The target was SkfE, the SkfA peptide export ATP-binding protein from Corynebacterium. Its site comprised helices and adjoining loops bearing charged, aromatic and aliphatic side chains. The binder was a nanobody. None of its variants was made or assayed, and all structures and binding effects were computed.

Target sequence: MRPKFKENVTLNVNCTYGHGEPLGSLRYQFHPGTMYALTGPNGSGKSTLLATIAGELAPLDGEVLYDATPTSTGTTGVSLIAESVFFPDLTVGEHLDLLKLRRENIVEPWALSNILNAPLWALSSGQRQRAYLGMQLGAHAEVLLIDEPERHLDSDWTDFLIEHLRYLGEQGVCVLVATHSPRVMEGCDEVLRLGEE

Starting nanobody: EVQLVESGGGVVQPGGSLRLSCAASGFIFSRYLLYWYRQAAGIERELIASISPINITEYVDSVKGRFTISRDNSENTMYLQMNSLRAEDTGLYYCTAVGSFPNPGEGEPPEYWGQGTLVTVSS

This is the structural model for those sequences.
Amino acid sequence: MRPKFKENVTLNVNCTYGHGEPLGSLRYQFHPGTMYALTGPNGSGKSTLLATIAGELAPLDGEVLYDATPTSTGTTGVSLIAESVFFPDLTVGEHLDLLKLRRENIVEPWALSNILNAPLWALSSGQRQRAYLGMQLGAHAEVLLIDEPERHLDSDWTDFLIEHLRYLGEQGVCVLVATHSPRVMEGCDEVLRLGEE
Amino acid sequence: EVQLVESGGGVVQPGGSLRLSCAASGFIFSRYLLYWYRQAAGIERELIASISPINITEYVDSVKGRFTISRDNSENTMYLQMNSLRAEDTGLYYCTAVGSFPNPGEGEPPEYWGQGTLVTVSS
Repeated sequence: MRPKFKENVTLNVNCTYGHGEPLGSLRYQFHPGTMYALTGPNGSGKSTLLATIAGELAPLDGEVLYDATPTSTGTTGVSLIAESVFFPDLTVGEHLDLLKLRRENIVEPWALSNILNAPLWALSSGQRQRAYLGMQLGAHAEVLLIDEPERHLDSDWTDFLIEHLRYLGEQGVCVLVATHSPRVMEGCDEVLRLGEE
Repeated sequence: EVQLVESGGGVVQPGGSLRLSCAASGFIFSRYLLYWYRQAAGIERELIASISPINITEYVDSVKGRFTISRDNSENTMYLQMNSLRAEDTGLYYCTAVGSFPNPGEGEPPEYWGQGTLVTVSS
């Protein structure tokens, strides 16, 4: 007997978002197992929209619901990838230990072997971004929200990232990626262009 | 059904060359870390080479400069080019595929093994 799938649980966004002043509005239904690109010019509010969907920022008007539950309750399966959990003076290996992550599933795929003993401040921005992604993309989430994950990655690593996000989609995760990258957008199932309404 | 099928083994004189192939089916090949292992009689299996989905390679010191791992994602095939073969390279050579992405909530990525192809280096 197969496990039950999450095929009918949706993320329903119908809100105006901003920081006191409106940056934009969105009315859209996001489906499980689908990878969405959120794109638009600077100032269209991509990061603000993701924070609003995650329930970290209240919408100026309307609501955001996951499985008919407001995401503001903080108990939904919606996760926003965060950069603030990392400590510049700790090594990559120390972060893996601190976060209780299995090294064998992260270190080799993300090519971290040669930097395990380096503190984050000593890494290039690209090395740091790979460590960031390797440590966070394996976390369980029903809806994954991520802001410019391709930042500081070359084209080969960007393609690897896209394949990982597509894999998550195939496992039933609803993936929303804020991006300026045509390559990332081309890898997504749907593209939503903010600020063109 | 998953399959990994090694081929290209055989008997070769010292200093000779062989090219091993590993043909894969039943999974999305381009998402997997790929490895060659070898096993000599009476010895445990030894990892000798690896290649990532984006062609980052690593080798054990004993084969560096003599062996080259490669992959062709369009043909779902990994290769091991073995040059300057030595008697100590004799053994059963296995290909292995390990998923690059952990299963959300399940932990361990899938791991698949072939049955091996025999390489004999003798005069």

Residues are numbered sequentially along each chain, not by an antibody scheme. All mutations were in the binder, each made on the best design so far.

## Variant 1: position 31

Tyrosine in place of Arg31 was predicted to weaken binding greatly. This CDR1 arginine formed salt bridges with target Glu163 and Glu170 and lay against target Tyr167. Neutral tyrosine cannot form such bridges, although no reliable pose emerged to show its contacts.

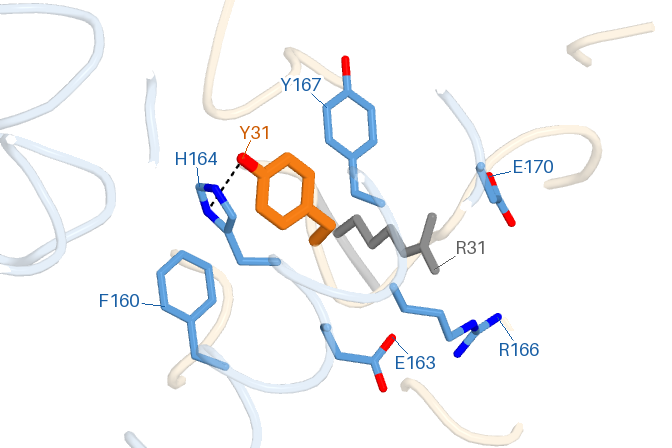
Tyrosine (orange) in place of Arg31 (gray), with target residues in blue, including Glu163, Tyr167 and Glu170. Throughout, dashed lines are the polar contacts of just the one model drawn; the discussion ignores those that don't recur across predictions.

## Variant 2: position 31

If tested, isoleucine in place of Arg31 would be expected to fall far behind the starting design. The pose was again uncertain, but a short hydrocarbon side chain offers the target's glutamates no complementary charge.

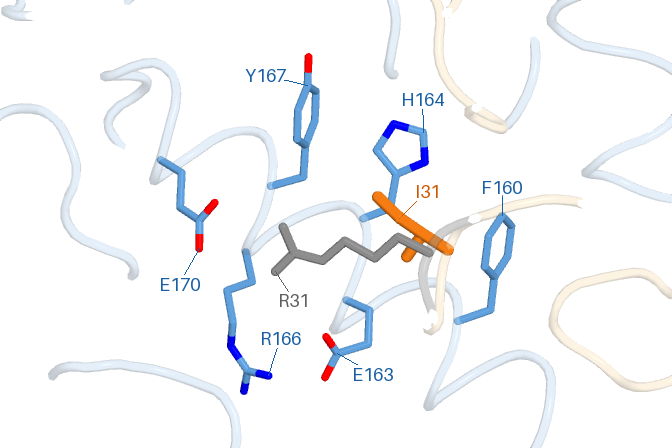
Isoleucine in place of Arg31, with target Glu163, Tyr167 and Glu170.

## Variant 3: position 106

Taken alone, threonine in place of Glu106 gave tighter predicted binding and was carried forward. Neither side chain at this CDR3 position touched the target consistently, so direct contacts did not explain the gain. The loop may have resettled: the binder's Gly107 backbone gained a hydrogen bond to target Asn105, while binder Pro109 lost contact with that residue.

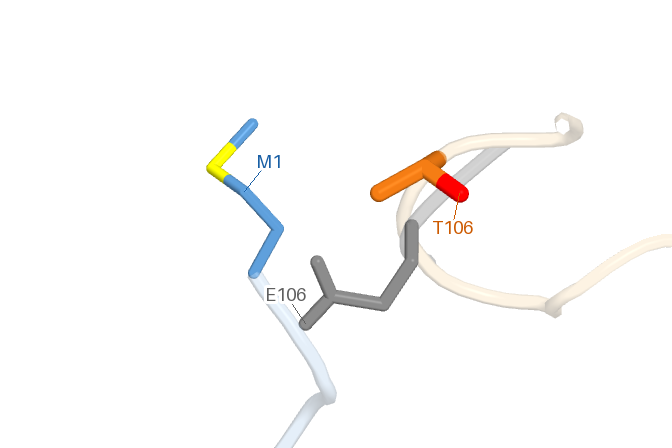
Threonine in place of Glu106, with target Met1.

## Variant 4: position 100

With alanine in place of Ser100, the binder's modelled hold tightened, and the mutation was kept. Both CDR3 residues rested on target Phe160, but a methyl group probably suited the nonpolar ring better than a hydroxyl. Binder Ile54, Pro104 and Pro109 also gained packing against target Phe160, Leu168 and Asn105, respectively.

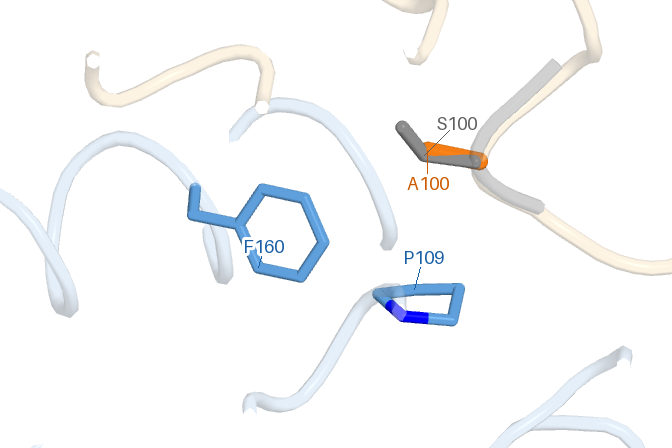
Alanine in place of Ser100, with target Pro109 and Phe160.

## Variant 5: position 31

The computed outcome for glycine in place of Arg31 was a large loss against the best design so far. The salt bridges and the packing against target Tyr167 disappeared. Hydrogen bonds to target Glu163 from the glycine backbone and binder Ser30 apparently could not compensate, nor could removing a positive charge from beside target Arg166.

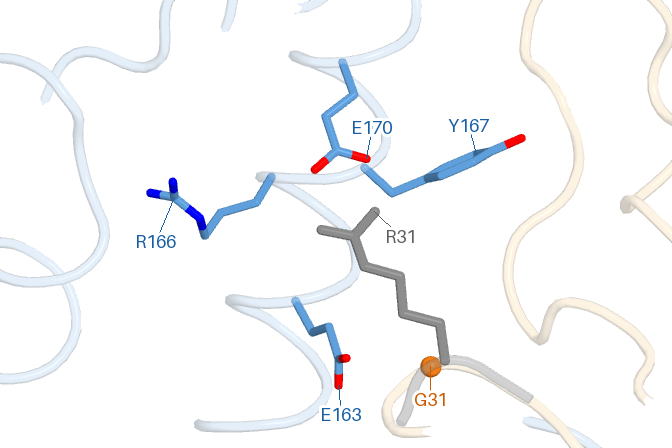
Glycine in place of Arg31, with target Glu163, Arg166, Tyr167 and Glu170.

## Variant 6: position 33

Serine in place of Leu33 was predicted to weaken binding. The CDR1 leucine covered target Glu108 and Pro109, whereas serine only hydrogen-bonded to that glutamate. Despite new contacts elsewhere, the lost nonpolar cover seemed to matter more; binder Ile54 also parted from target Asp156.

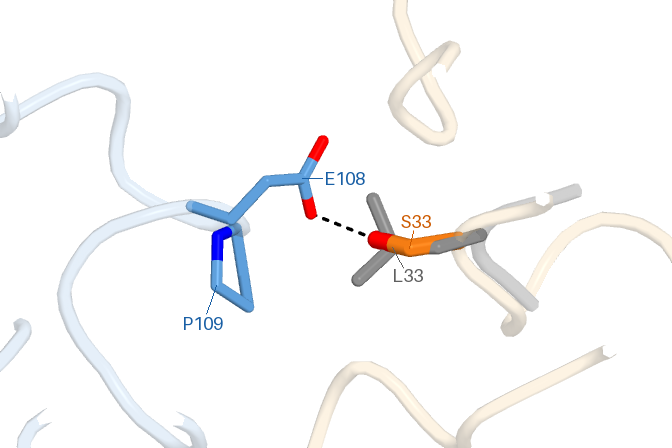
Serine in place of Leu33, with target Glu108 and Pro109.

## Variant 7: position 35

In a test, arginine in place of Tyr35 would be expected to come out about level with the best design so far. A salt bridge to target Glu108 replaced the CDR1 tyrosine's hydrogen bond and packing with the same residue. The trade appeared even, and tyrosine stayed.

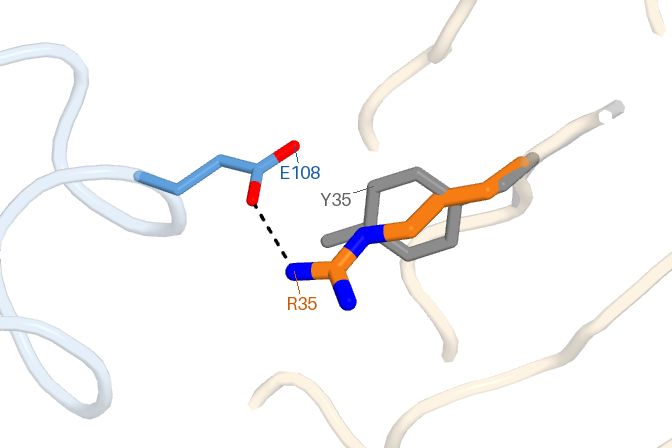
Arginine in place of Tyr35, with target Glu108.

## Variant 8: position 101

On its own, isoleucine in place of Phe101 left the modelled complex far less tightly bound. The CDR3 ring spanned target Phe160, Glu163, His164 and Tyr167, while isoleucine reached only the last two. Hydrophobicity alone seemed insufficient without the breadth to bridge successive helical turns.

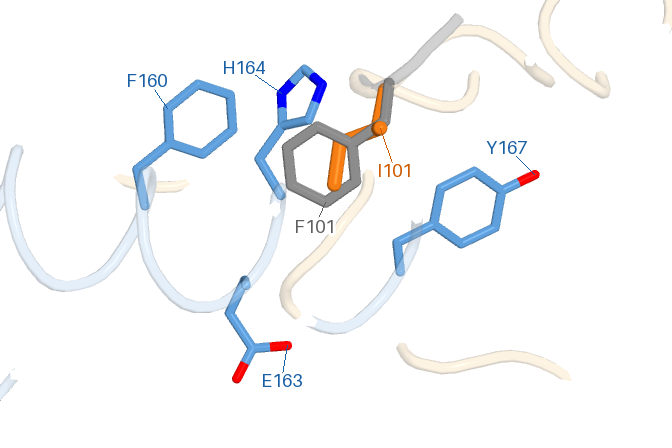
Isoleucine in place of Phe101, with target Phe160, Glu163, His164 and Tyr167.

## Variant 9: position 105

With arginine in place of Gly105, the predicted hold stayed about the same, and glycine was retained. This CDR3 glycine only grazed target His140. Arginine hydrogen-bonded to the backbone of target Pro3 and, along with binder Pro104, met target Phe5. The cost of ordering a flexible side chain may have offset these additions.

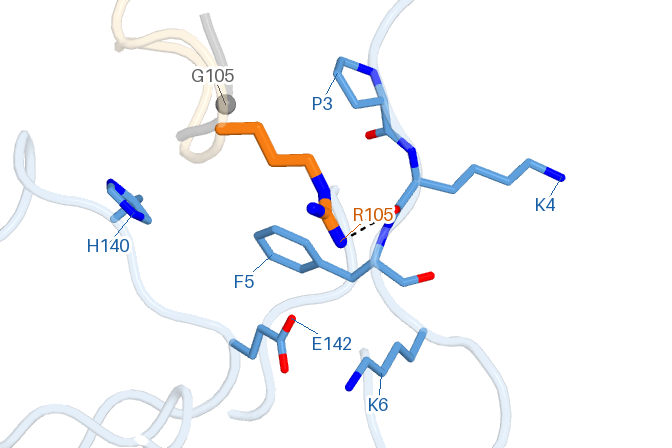
Arginine in place of Gly105, with target Pro3, Phe5 and His140.

## Variant 10: position 53

For leucine in place of Pro53, the computed outcome was a loss. Either CDR2 residue contacted target Phe160, but with leucine, binder Ile54 and Ala100 no longer did. The larger side chain may have crowded them off the ring, outweighing new packing between binder Arg31 and target Glu163.

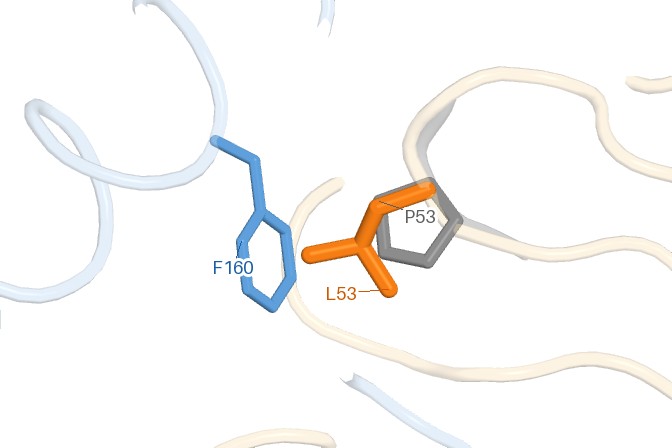
Leucine in place of Pro53, with target Phe160.

## Variant 11: position 50

Glutamate in place of Ser50 was predicted to weaken binding sharply. The CDR2 serine scarcely reached target Glu108, whereas glutamate brought a like charge close to it. The pose shifted, plausibly through repulsion. Binder Tyr35 lost its packing against target Glu108, and binder Gly107 and Pro109 lost their contacts with target Asn105.

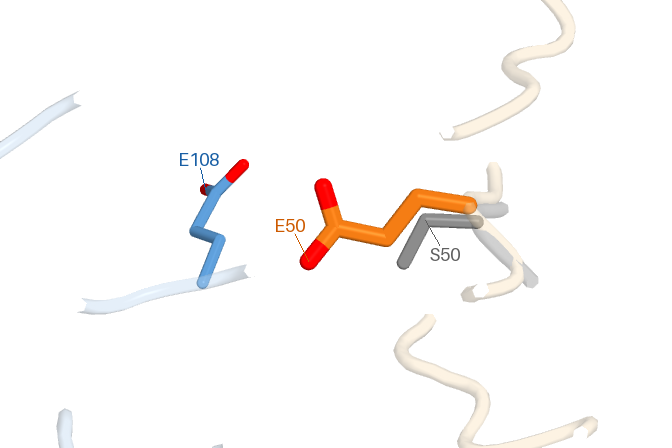
Glutamate in place of Ser50, with target Glu108.

## Variant 12: position 109

If assayed, arginine in place of binder Pro109 would be expected to come out ahead of the best design so far, and it was carried forward. It preserved the proline's packing against target Asn105 and added a hydrogen bond to the backbone of target Glu104, which proline cannot donate. Elsewhere in CDR3, Asn103 and the Gly107 backbone gained hydrogen bonds to target Gln171 and Arg102, respectively, which may also have helped.

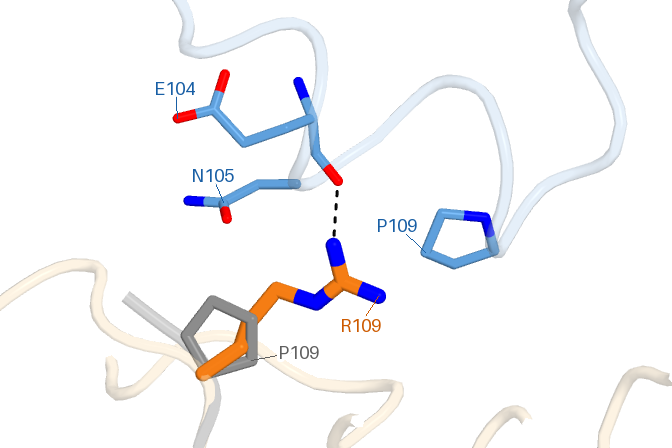
Arginine in place of binder Pro109, with target Glu104, Asn105 and Pro109.

## Variant 13: position 31

By itself, lysine in place of Arg31 gave much weaker predicted binding. Lysine kept the salt bridge to target Glu170 but lost target Glu163 and Tyr167. Positive charge thus seemed insufficient; arginine's longer reach and flat guanidinium group probably let it engage these partners together.

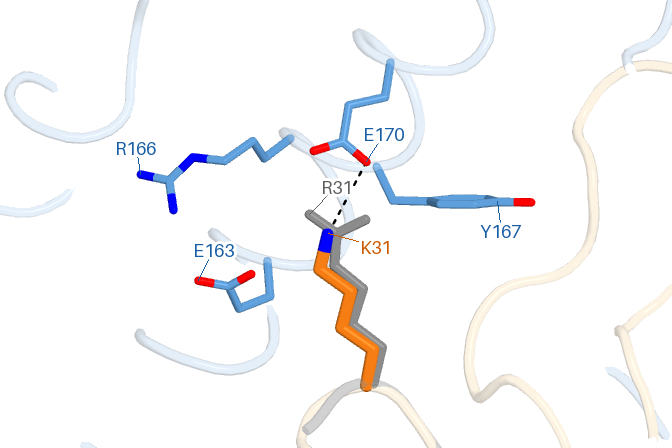
Lysine in place of Arg31, with target Glu163, Tyr167 and Glu170.

## Variant 14: position 105

With arginine in place of Gly105, now alongside binder Arg109, the modelled hold was again about unchanged. Where glycine had brushed target His140, arginine lay against target Phe5 and hydrogen-bonded to the backbone of target Gln171. Its switch of hydrogen-bond partner suggested no strongly preferred placement, and glycine stayed.

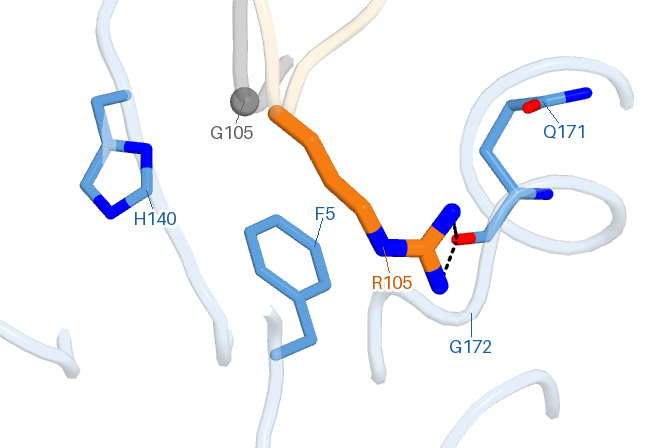
Arginine in place of Gly105, with target Phe5, His140 and Gln171.

## Variant 15: position 54

The predicted result for lysine in place of Ile54 was a large loss. Lysine kept this CDR2 position's packing against target Asp156, Trp157 and Phe160 and even added a salt bridge to the aspartate, so its contacts did not explain the drop. Holding a charge against aromatic rings may have been costly, and binder Gly107 also lost its hydrogen bond to target Arg102.

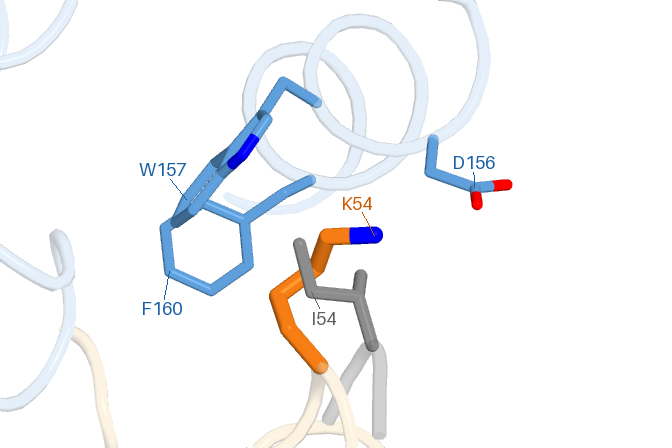
Lysine in place of Ile54, with target Asp156, Trp157 and Phe160.

## Variant 16: position 31

Tyrosine in place of Arg31, now combined with the retained mutations, was predicted to weaken binding. The ring lay against target Glu163, Tyr167 and Glu170, with a hydrogen bond to the last, while binder Leu33 lost contact with target Glu108. These neutral contacts apparently fell short of arginine's salt bridges.

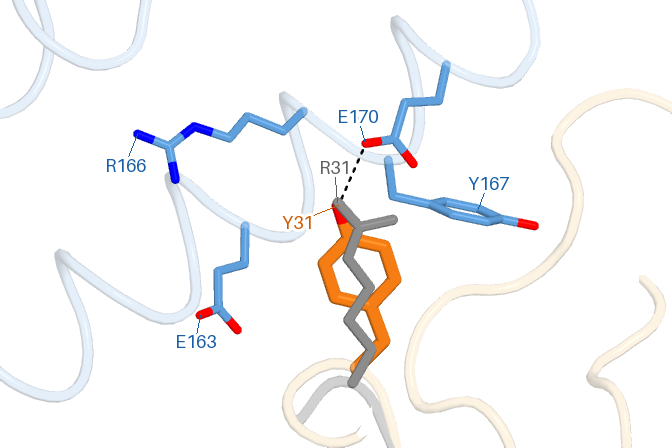
Tyrosine in place of Arg31, with target Glu163, Tyr167 and Glu170.

## Variant 17: position 50

If tested, lysine in place of Ser50 would be expected to roughly match the best design so far. It turned serine's marginal contact with target Glu108 into packing and a salt bridge, but the cost of stripping water from the charges may have cancelled the benefit. Serine was retained.

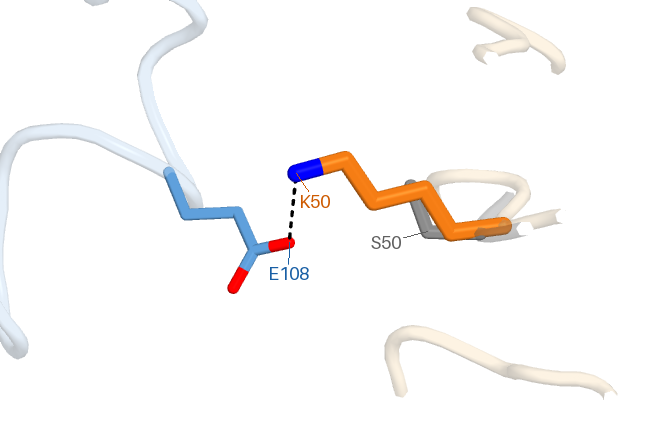
Lysine in place of Ser50, with target Glu108.

## The final design and the target's preferences

The best design overall carried alanine in place of Ser100, threonine in place of Glu106 and arginine in place of Pro109, all in CDR3. It was predicted to bind far better than the starting nanobody, with a confidently modelled interface.

Final nanobody: EVQLVESGGGVVQPGGSLRLSCAASGFIFSRYLLYWYRQAAGIERELIASISPINITEYVDSVKGRFTISRDNSENTMYLQMNSLRAEDTGLYYCTAVGAFPNPGTGERPEYWGQGTLVTVSS

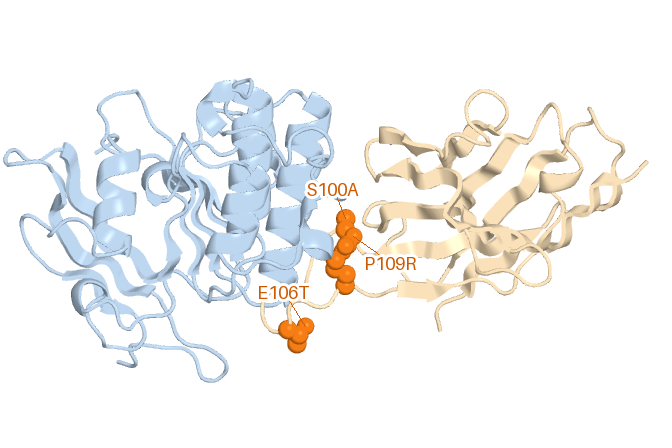
The final complex, with the target in pale blue, the binder in pale orange and the side chains that differ from the start as orange spheres.

The predictions favored an interface carried by binder Arg31, bridging target Glu163 and Glu170, and by the broad ring of binder Phe101 along the same helix. Around target Trp157 and Phe160, they favored nonpolar binder residues of fitting size: Pro53, Ile54 and Ala100. Binder Leu33 suited target Glu108 and Pro109. In CDR3, threonine was preferred to glutamate at position 106, and hydrogen-bonding arginine to proline at position 109.

They disfavored every replacement tried for binder Arg31, even lysine, as well as smaller residues at binder positions 33 and 101, leucine at 53, positive charge at 54 and negative charge at 50. Basic residues at binder positions 35, 50 and 105 were tolerated, but their new contacts brought no predicted gain.